The target is the regulatory protein ArsR: MDAITLLKCLGDSTRLRILLLTLEESELCVCELVEALELSQPKISRHLALMKTANLLNDRRQGQWIHYRINDALPKWALNIIDNAAEGYQEELAFDKARLAKMGDRPERVIKCCNND

The starting binder is a nanobody, numbered sequentially along its chain: EVQLVESGGRLVRTGGSLRLSCAASGFLSSSLTVGWFRQAPGKEREVVAAITVSDGTTWHADFVKGRFTISRDNAKNTVYLQMNSLKPEDTAVYYCAALLGRSITPDEDYYSYWGQGTQVTVSS

Folding the sequences together gives this model.
Amino acid sequence: MDAITLLKCLGDSTRLRILLLTLEESELCVCELVEALELSQPKISRHLALMKTANLLNDRRQGQWIHYRINDALPKWALNIIDNAAEGYQEELAFDKARLAKMGDRPERVIKCCNND
Amino acid sequence: EVQLVESGGRLVRTGGSLRLSCAASGFLSSSLTVGWFRQAPGKEREVVAAITVSDGTTWHADFVKGRFTISRDNAKNTVYLQMNSLKPEDTAVYYCAALLGRSITPDEDYYSYWGQGTQVTVSS
């Protein structure tokens, strides 16, 4: 990871919202991101693929569901940039968090969201 | 890289108390969540309690509520597990673990950093 790669990835409003909401929630699946960001699943999935290729996110499978989390192997300077971006984006992120909160608490919101799909 | 070292495990009598410590070193993000897990012989590892570094939000498993309390001292980069009213079924190796995130999860697969474990034995 180099600084240009990180800053270019974060310089997109959709990817920034995905990254910071994932940091806030520790883990998220695609259906949660679709609801929180009010964007289509194909658009969310494309951005997730870019962020995985950039090594910003890791995924794991749990049954048929894919969960995303911040790559905790990122260098210290990159994690510090992400932490500081979260501090500077709290007011904007609050709208995404409010929509996510309307889905309910985990684990029920994930089960309901993913099982209905 | 985050490194976690547990301490404080020992033999105690039923009804006794014990405090475990988890000292963290290396890179310490304000976005870490720290959890205590335990594993008794022949059983699956299970989450006991967790705390967020950012705002101190805590969670405790139902089987330890009222008896165990997780806490933090960010100035010392240390997370504690106060264990009261200990029972023989609390006998296990206790592990400190951490993940990068601001929300607690009981799913151990999210925890990337693990300590070596500390043995707690509760005698009759």

All structures and outcomes here are computed predictions rather than measurements.

## Variant 1: Phe27 and Arg102

The binder's phenylalanine 27 changes to isoleucine in CDR1, and arginine 102 to lysine in CDR3. Phe27 rests against target Lys76 and Leu79, while Arg102 hydrogen-bonds to Leu23 and Ser26 and forms a salt bridge with Glu24.

Engineered into the starting design, these substitutions loosen predicted binding. Ile27 makes no lasting contact, and Lys102 holds only target Glu24. Either loss could be responsible.

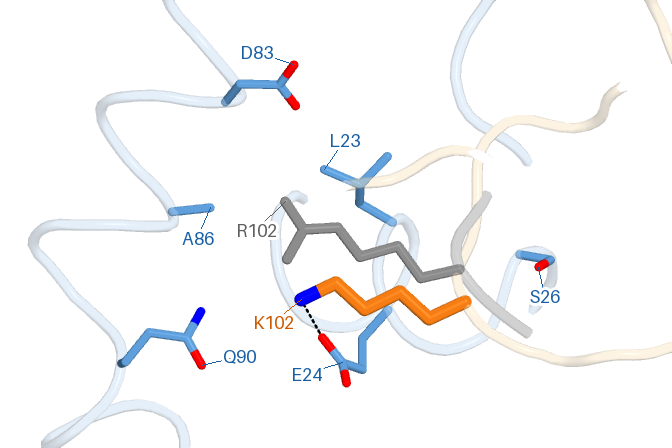
Arginine 102 to lysine near target Leu23, Glu24 and Ser26, with the old side chain gray, the new one orange and the target blue. In every panel, a dashed line is a polar contact in that particular model; the description keeps to bonds found in a majority of the models.

## Variant 2: Leu99 and Tyr113

In CDR3, leucine 99 changes to aspartate and tyrosine 113 to phenylalanine. Leu99 grazes target Ser26, and Tyr113 lies against Asp72, hydrogen-bonding to its backbone.

Predicted affinity decreases sharply, and the binder cannot be placed reliably. Losing the tyrosine hydroxyl may hurt, as may adding negative charge near an acidic surface.

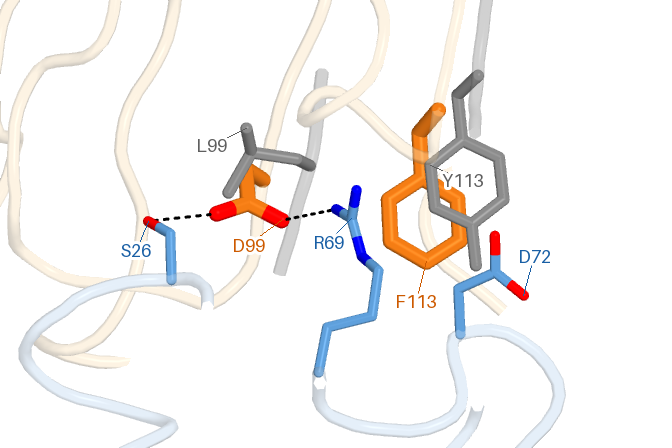
Leucine 99 to aspartate and tyrosine 113 to phenylalanine, near target Ser26 and Asp72.

## Variant 3: Ser103 and Asp109

Also in CDR3, serine 103 changes to glutamate and aspartate 109 to serine. Ser103 sits against target Glu25, making backbone hydrogen bonds with Glu24 and Ser26. Asp109 brushes target Arg60 and Arg69.

Swapping these in is expected to leave a weaker binder. Ser109 gains a backbone bond to target Arg69, but Glu103 loses the Glu24 bond and lies close to Glu25, which probably repels it.

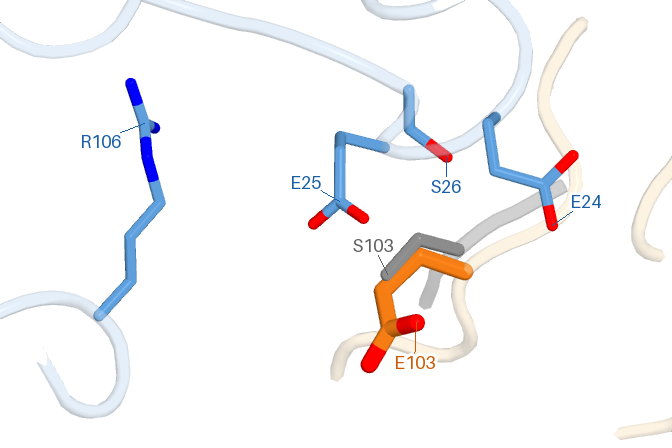
Serine 103 to glutamate beside target Glu24, Glu25 and Ser26.

## Variant 4: Leu28 and Asp109

Leucine 28, a CDR1 residue without a stable contact, changes to tyrosine. Aspartate 109, at the fringe of target Arg60 and Arg69, changes to glycine.

The predicted result is a gain in binding, making this the best design so far. Tyr28 stays unengaged and Gly109 only skims target Arg69, so their contacts do not explain it. Elsewhere, target Asp83 trades a hydrogen bond with binder Ser29 for a salt bridge with binder Arg102.

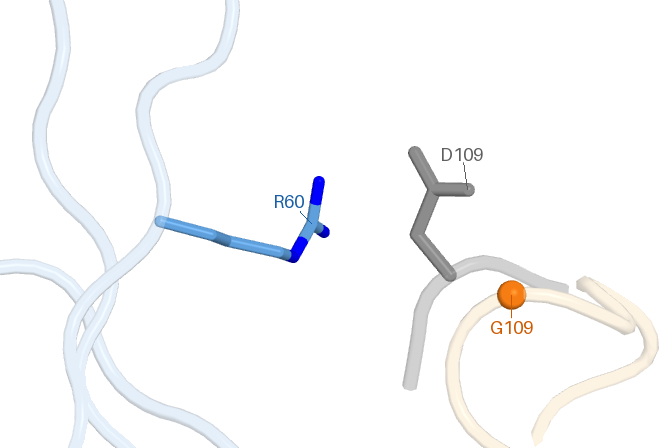
Aspartate 109 to glycine near target Arg60.

## Variant 5: Gly101 and Tyr110

In CDR3, glycine 101 changes to glutamine and tyrosine 110 to arginine. Gly101 lightly touches target Leu23 and Ser26. Tyr110 lies across target Glu27 and Arg60, hydrogen-bonding to Glu27 and, through the backbone, Arg69.

These substitutions greatly loosen predicted binding. Gln101 meets target Glu25 and Ser26. Arg110 abandons the tyrosine's partners for the backbone of target Glu25 and approaches target Arg106. Lost ring contacts and charge repulsion are plausible causes.

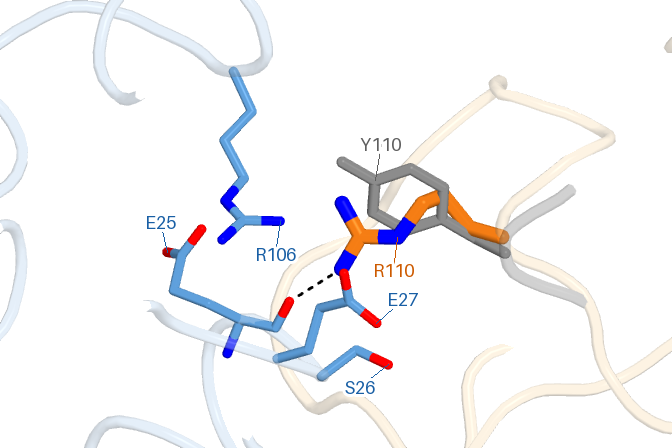
Tyrosine 110 to arginine near target Glu25 and Arg106, with the old binder overlaid on the new pose.

## Variant 6: Gly101 and Tyr110

Glycine 101, beside target Leu23 and Ser26, and tyrosine 110, against Glu27 and Arg60, both change to asparagine.

Computed affinity falls steeply, with no dependable pose to inspect. Position 101 may have little room, and asparagine probably cannot replace the broad ring at 110.

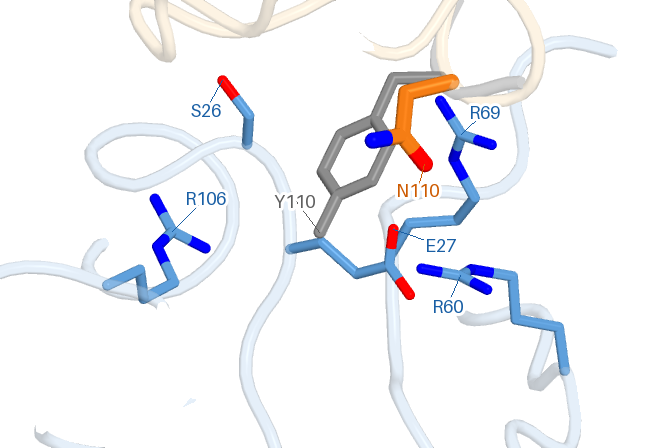
Tyrosine 110 to asparagine near target Glu27, Arg60 and Arg69, overlaid on the earlier pose.

## Variant 7: Gly101 and Tyr113

Glycine 101, next to target Ser26, changes to alanine, and tyrosine 113, which holds target Asp72, to aspartate.

The swap is predicted to weaken the binder. Ala101 presses against target Ser26, but Asp113 disengages, plausibly repelled by Asp72. Binder Arg102 also loses its salt bridges to target Glu24 and Asp83.

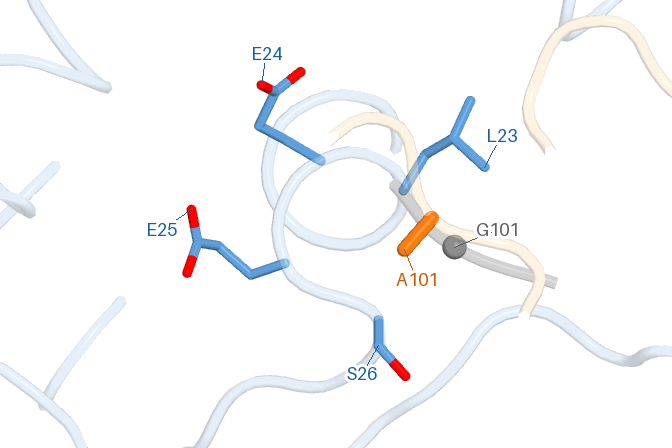
Glycine 101 to alanine beside target Leu23 through Ser26.

## Variant 8: Gly26 and Ser112

Glycine 26 in CDR1 changes to threonine, and serine 112 in CDR3 to glutamate. Gly26 grazes target Lys76, and Ser112 hydrogen-bonds to target Asp72.

Modelled binding shows a large loss relative to the best design so far. Thr26 gains a backbone bond to target Lys76. Glu112 pairs with target Arg69 but sits near Asp72, and binder Tyr110 loses its Arg69 bond. Repulsion and that lost bond may outweigh the new salt bridge.

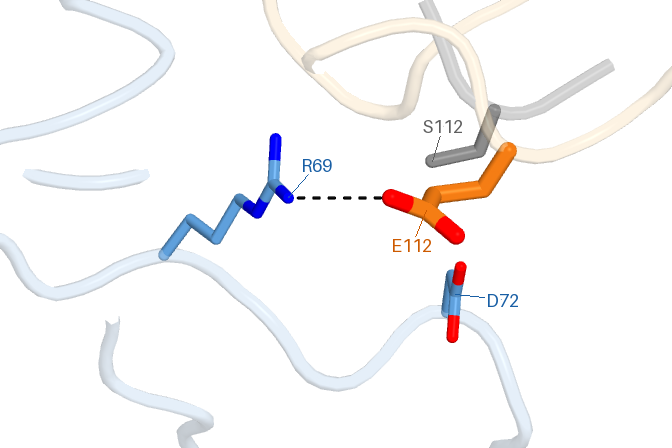
Serine 112 to glutamate with target Arg69 and Asp72.

## Variant 9: Gly26 and Ser112

Now glycine 26, near target Lys76, changes to asparagine, and serine 112, bonded to target Asp72, to arginine.

Built into the best design so far, the pair loosens predicted binding. Asn26 finds no steady partner. Arg112 mirrors the glutamate, forming a salt bridge with target Asp72 while approaching the like-charged Arg69. With both charges nearby, this spot seems to suit a small neutral residue.

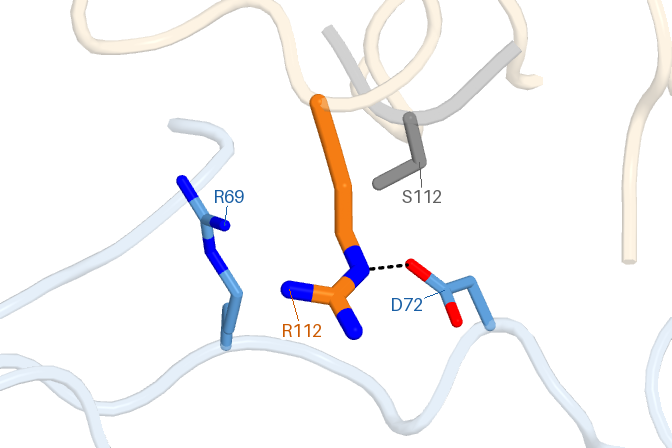
Serine 112 to arginine with target Arg69 and Asp72.

## Variant 10: Arg102 and Tyr111

Arginine 102 and tyrosine 111 in CDR3 both change to serine. Arg102 forms salt bridges with target Glu24, Asp83 and Glu87, whereas Tyr111 only brushes Arg69.

Predicted affinity drops heavily, and no convincing complex emerges. Serine lacks arginine's reach and charge, a likely cause, though Tyr111 might also support the loop's shape.

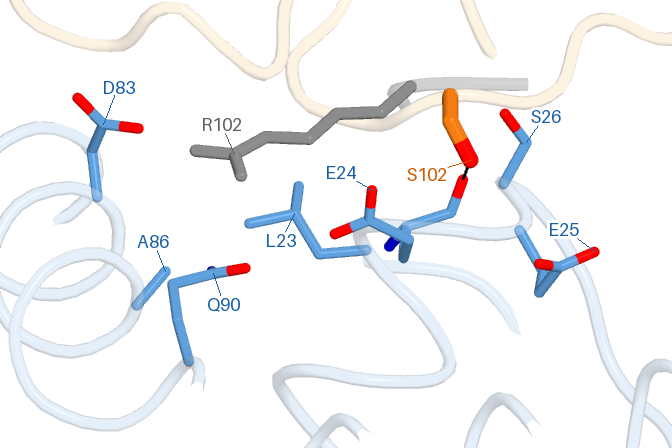
Arginine 102 to serine near target Glu24 and Asp83.

## Variant 11: Thr105 and Tyr110

In CDR3, threonine 105 changes to isoleucine and tyrosine 110 to phenylalanine. Thr105 has no regular partner, while Tyr110 engages target Glu27, Arg60 and Arg69.

Swapping these in is expected to give a stronger binder, and both carry forward. Ile105 settles against target Ser26. Phe110 gives up the hydrogen bond to target Glu27 but keeps the ring contacts and the backbone bond to Arg69. The added packing may help, and the hydroxyl appears dispensable.

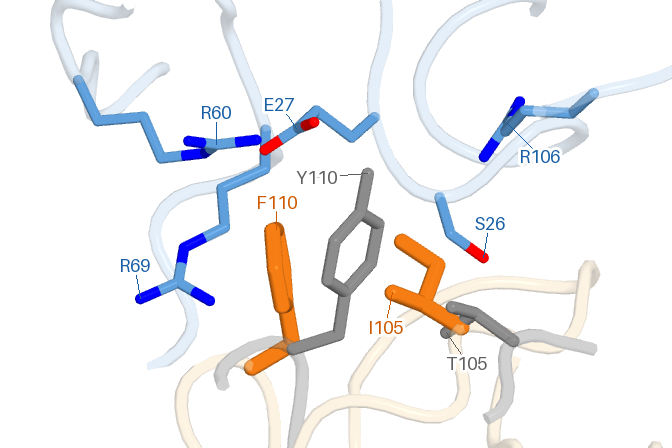
Threonine 105 to isoleucine and tyrosine 110 to phenylalanine, near target Ser26, Glu27 and Arg60.

## Variant 12: Ser30 and Arg102

Serine 30 in CDR1 changes to threonine, and arginine 102 to glutamine. Ser30 skims target Asp83, while Arg102 pairs with Glu24 and Asp83.

The computed result is a large loss of binding, without a trustworthy pose. Glutamine can hydrogen-bond but cannot form salt bridges, which suggests that the charge matters.

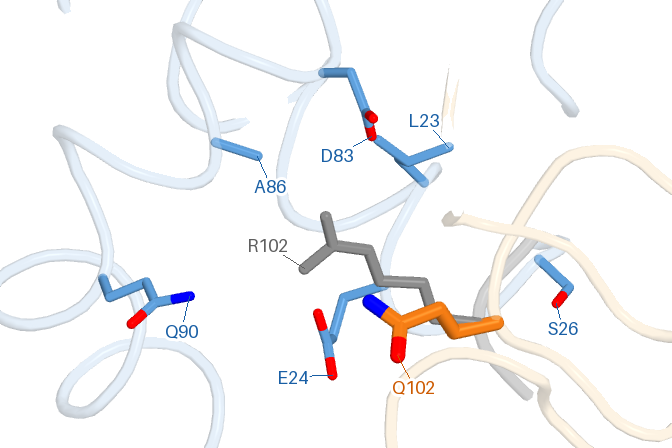
Arginine 102 to glutamine near target Glu24 and Asp83, overlaid on the earlier pose.

## Variant 13: Ser30 and Arg102

Serine 30, near target Asp83, again changes to threonine, while arginine 102, the partner of target Glu24 and Asp83, changes to tyrosine.

These substitutions loosen predicted binding severely and leave the pose uncertain. Bulk apparently cannot replace charge, although Thr30 could contribute to both this loss and the previous one.

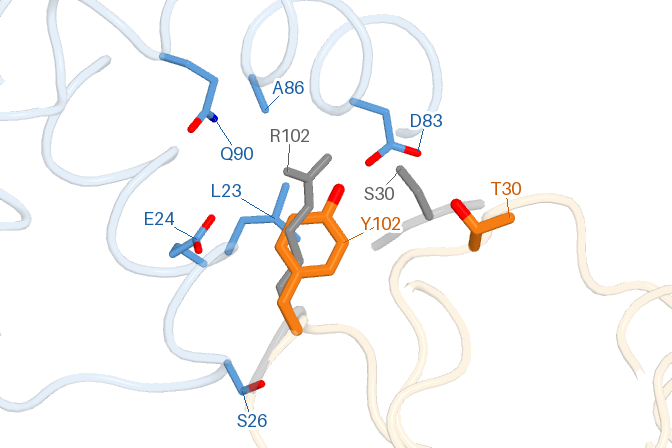
Arginine 102 to tyrosine and serine 30 to threonine, near target Glu24 and Asp83.

## Variant 14: Ile105 and Tyr113

Isoleucine 105, against target Ser26, changes to aspartate, and tyrosine 113, bonded to the backbone of target Asp72, to lysine.

Modelled affinity decreases greatly. Asp105 leaves target Ser26 and just reaches Arg106. Lys113 still touches target Asp72 but loses the hydrogen bond. Each substitution plausibly removes a useful contact.

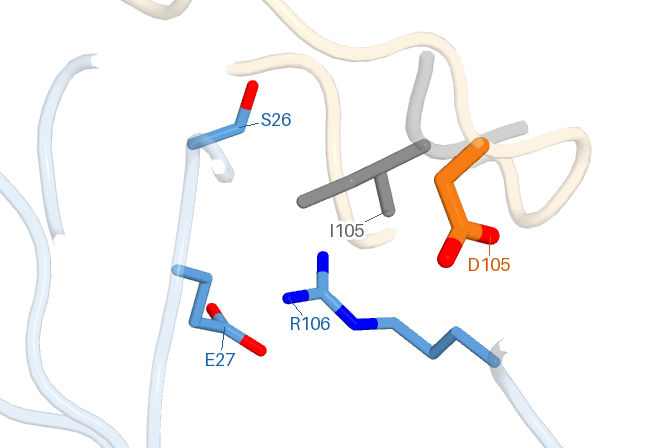
Isoleucine 105 to aspartate near target Ser26, Glu27 and Arg106.

## Variant 15: Gly101 and Ile105

Glycine 101 changes to isoleucine and isoleucine 105 to tyrosine. Both border target Ser26, with Ile105 making the firmer contact.

The swap is predicted to leave a far weaker binder with no reliable placement. The larger side chains may crowd the target's loop.

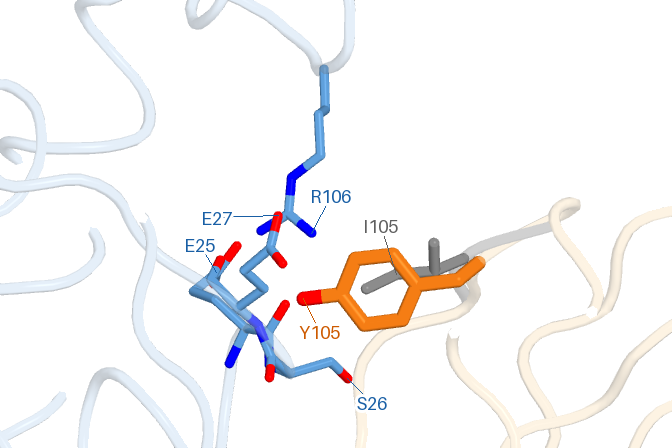
Isoleucine 105 to tyrosine near target Ser26 and Glu27, overlaid on the earlier pose.

## Variant 16: Leu100 and Gly101

In CDR3, leucine 100 changes to valine and glycine 101 to asparagine. Leu100 nestles among target Leu23, Ile70 and Asp72, and Gly101 grazes Leu23 and Ser26.

Predicted binding suffers a large loss, and the pose is unresolved. Valine may be too short to fill leucine's place, or asparagine too large for glycine's.

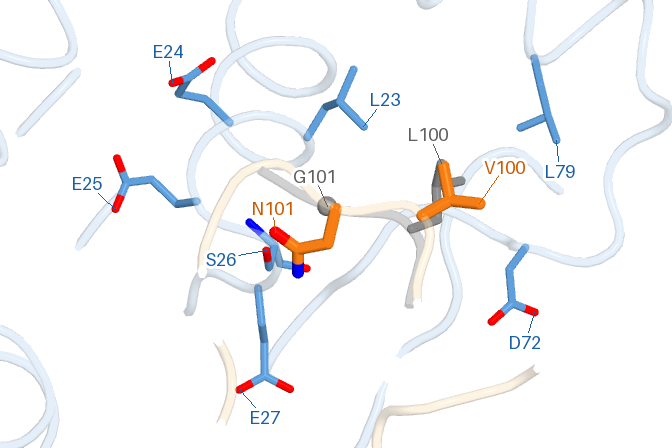
Leucine 100 to valine and glycine 101 to asparagine near target Leu23, Ser26 and Asp72, overlaid on the earlier pose.

## Variant 17: Ile105 and Phe110

Isoleucine 105, resting on target Ser26, changes to serine, and phenylalanine 110, across target Glu27 and Arg60, to tyrosine.

Together they loosen predicted binding. Tyr110 adds hydrogen bonds to target Glu27 and Arg60, but Ser105 loses hold of Ser26. Such polar bonds compete with water and may not repay the lost packing.

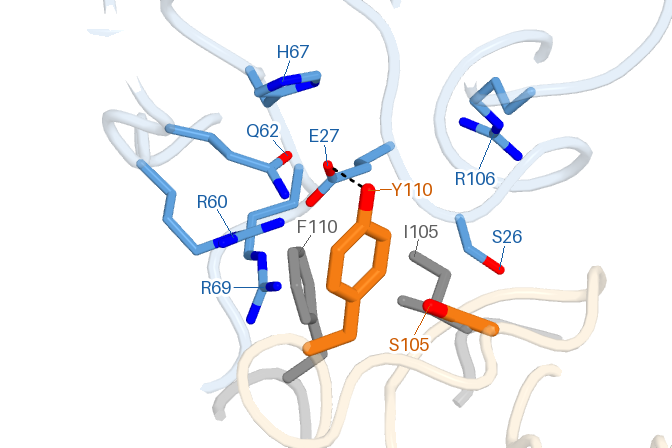
Phenylalanine 110 to tyrosine and isoleucine 105 to serine, near target Ser26, Glu27 and Arg60.

## Variant 18: Asp55 and Leu99

Aspartate 55 in CDR2 changes to glycine, and leucine 99 to phenylalanine. Asp55 has no consistent contact, and Leu99 just brushes target Ser26.

Predicted affinity increases, and both substitutions are kept. Phe99 sits against target Ser26, binder Phe27 gains contact with target Lys76, and binder Leu100 shifts from target Leu23 to Leu79. The ring probably fills the space better, although Gly55, still unengaged, could act indirectly.

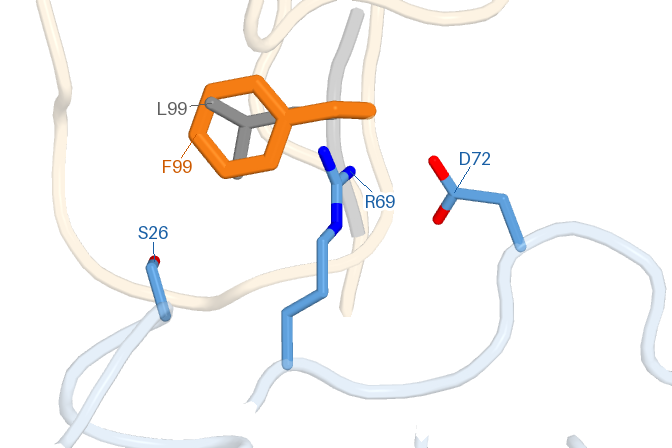
Leucine 99 to phenylalanine near target Ser26, Arg69 and Asp72.

## What ArsR wants from a binder

Variant 18 is the best overall, with far stronger predicted binding than the start. It carries Tyr28, Gly55, Phe99, Ile105, Gly109 and Phe110: EVQLVESGGRLVRTGGSLRLSCAASGFYSSSLTVGWFRQAPGKEREVVAAITVSGGTTWHADFVKGRFTISRDNAKNTVYLQMNSLKPEDTAVYYCAAFLGRSIIPDEGFYSYWGQGTQVTVSS

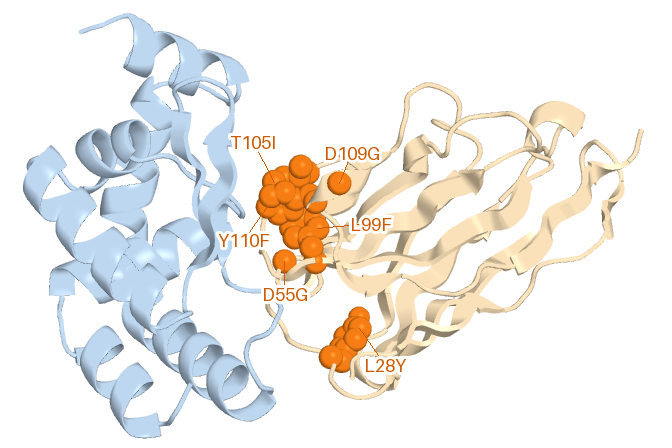
The final complex, with the target pale blue, the binder pale orange and side chains that differ from the start as orange spheres.

The predictions favor a CDR3 that surrounds target Ser26 and Glu27 with nonpolar side chains: Phe99, Ile105 and Phe110. They also favor arginine at 102, within reach of target Glu24 and Asp83, flanked by small Gly101 and Ser103. Around target Asp72, the preferred binder residues are Leu100, a neutral Ser112 and a hydrogen-bonding Tyr113. CDR1 adds support, with Phe27 against target Lys76 and Leu79, and Ser29 and Ser31 bonded to target Asp83.

The predictions argue against replacing binder Arg102 or Tyr113, enlarging Gly101, removing the ring at 110, placing acids at 99, 103 or 105, or putting either charge at 112. Because the substitutions came in pairs, each single-position preference remains an inference.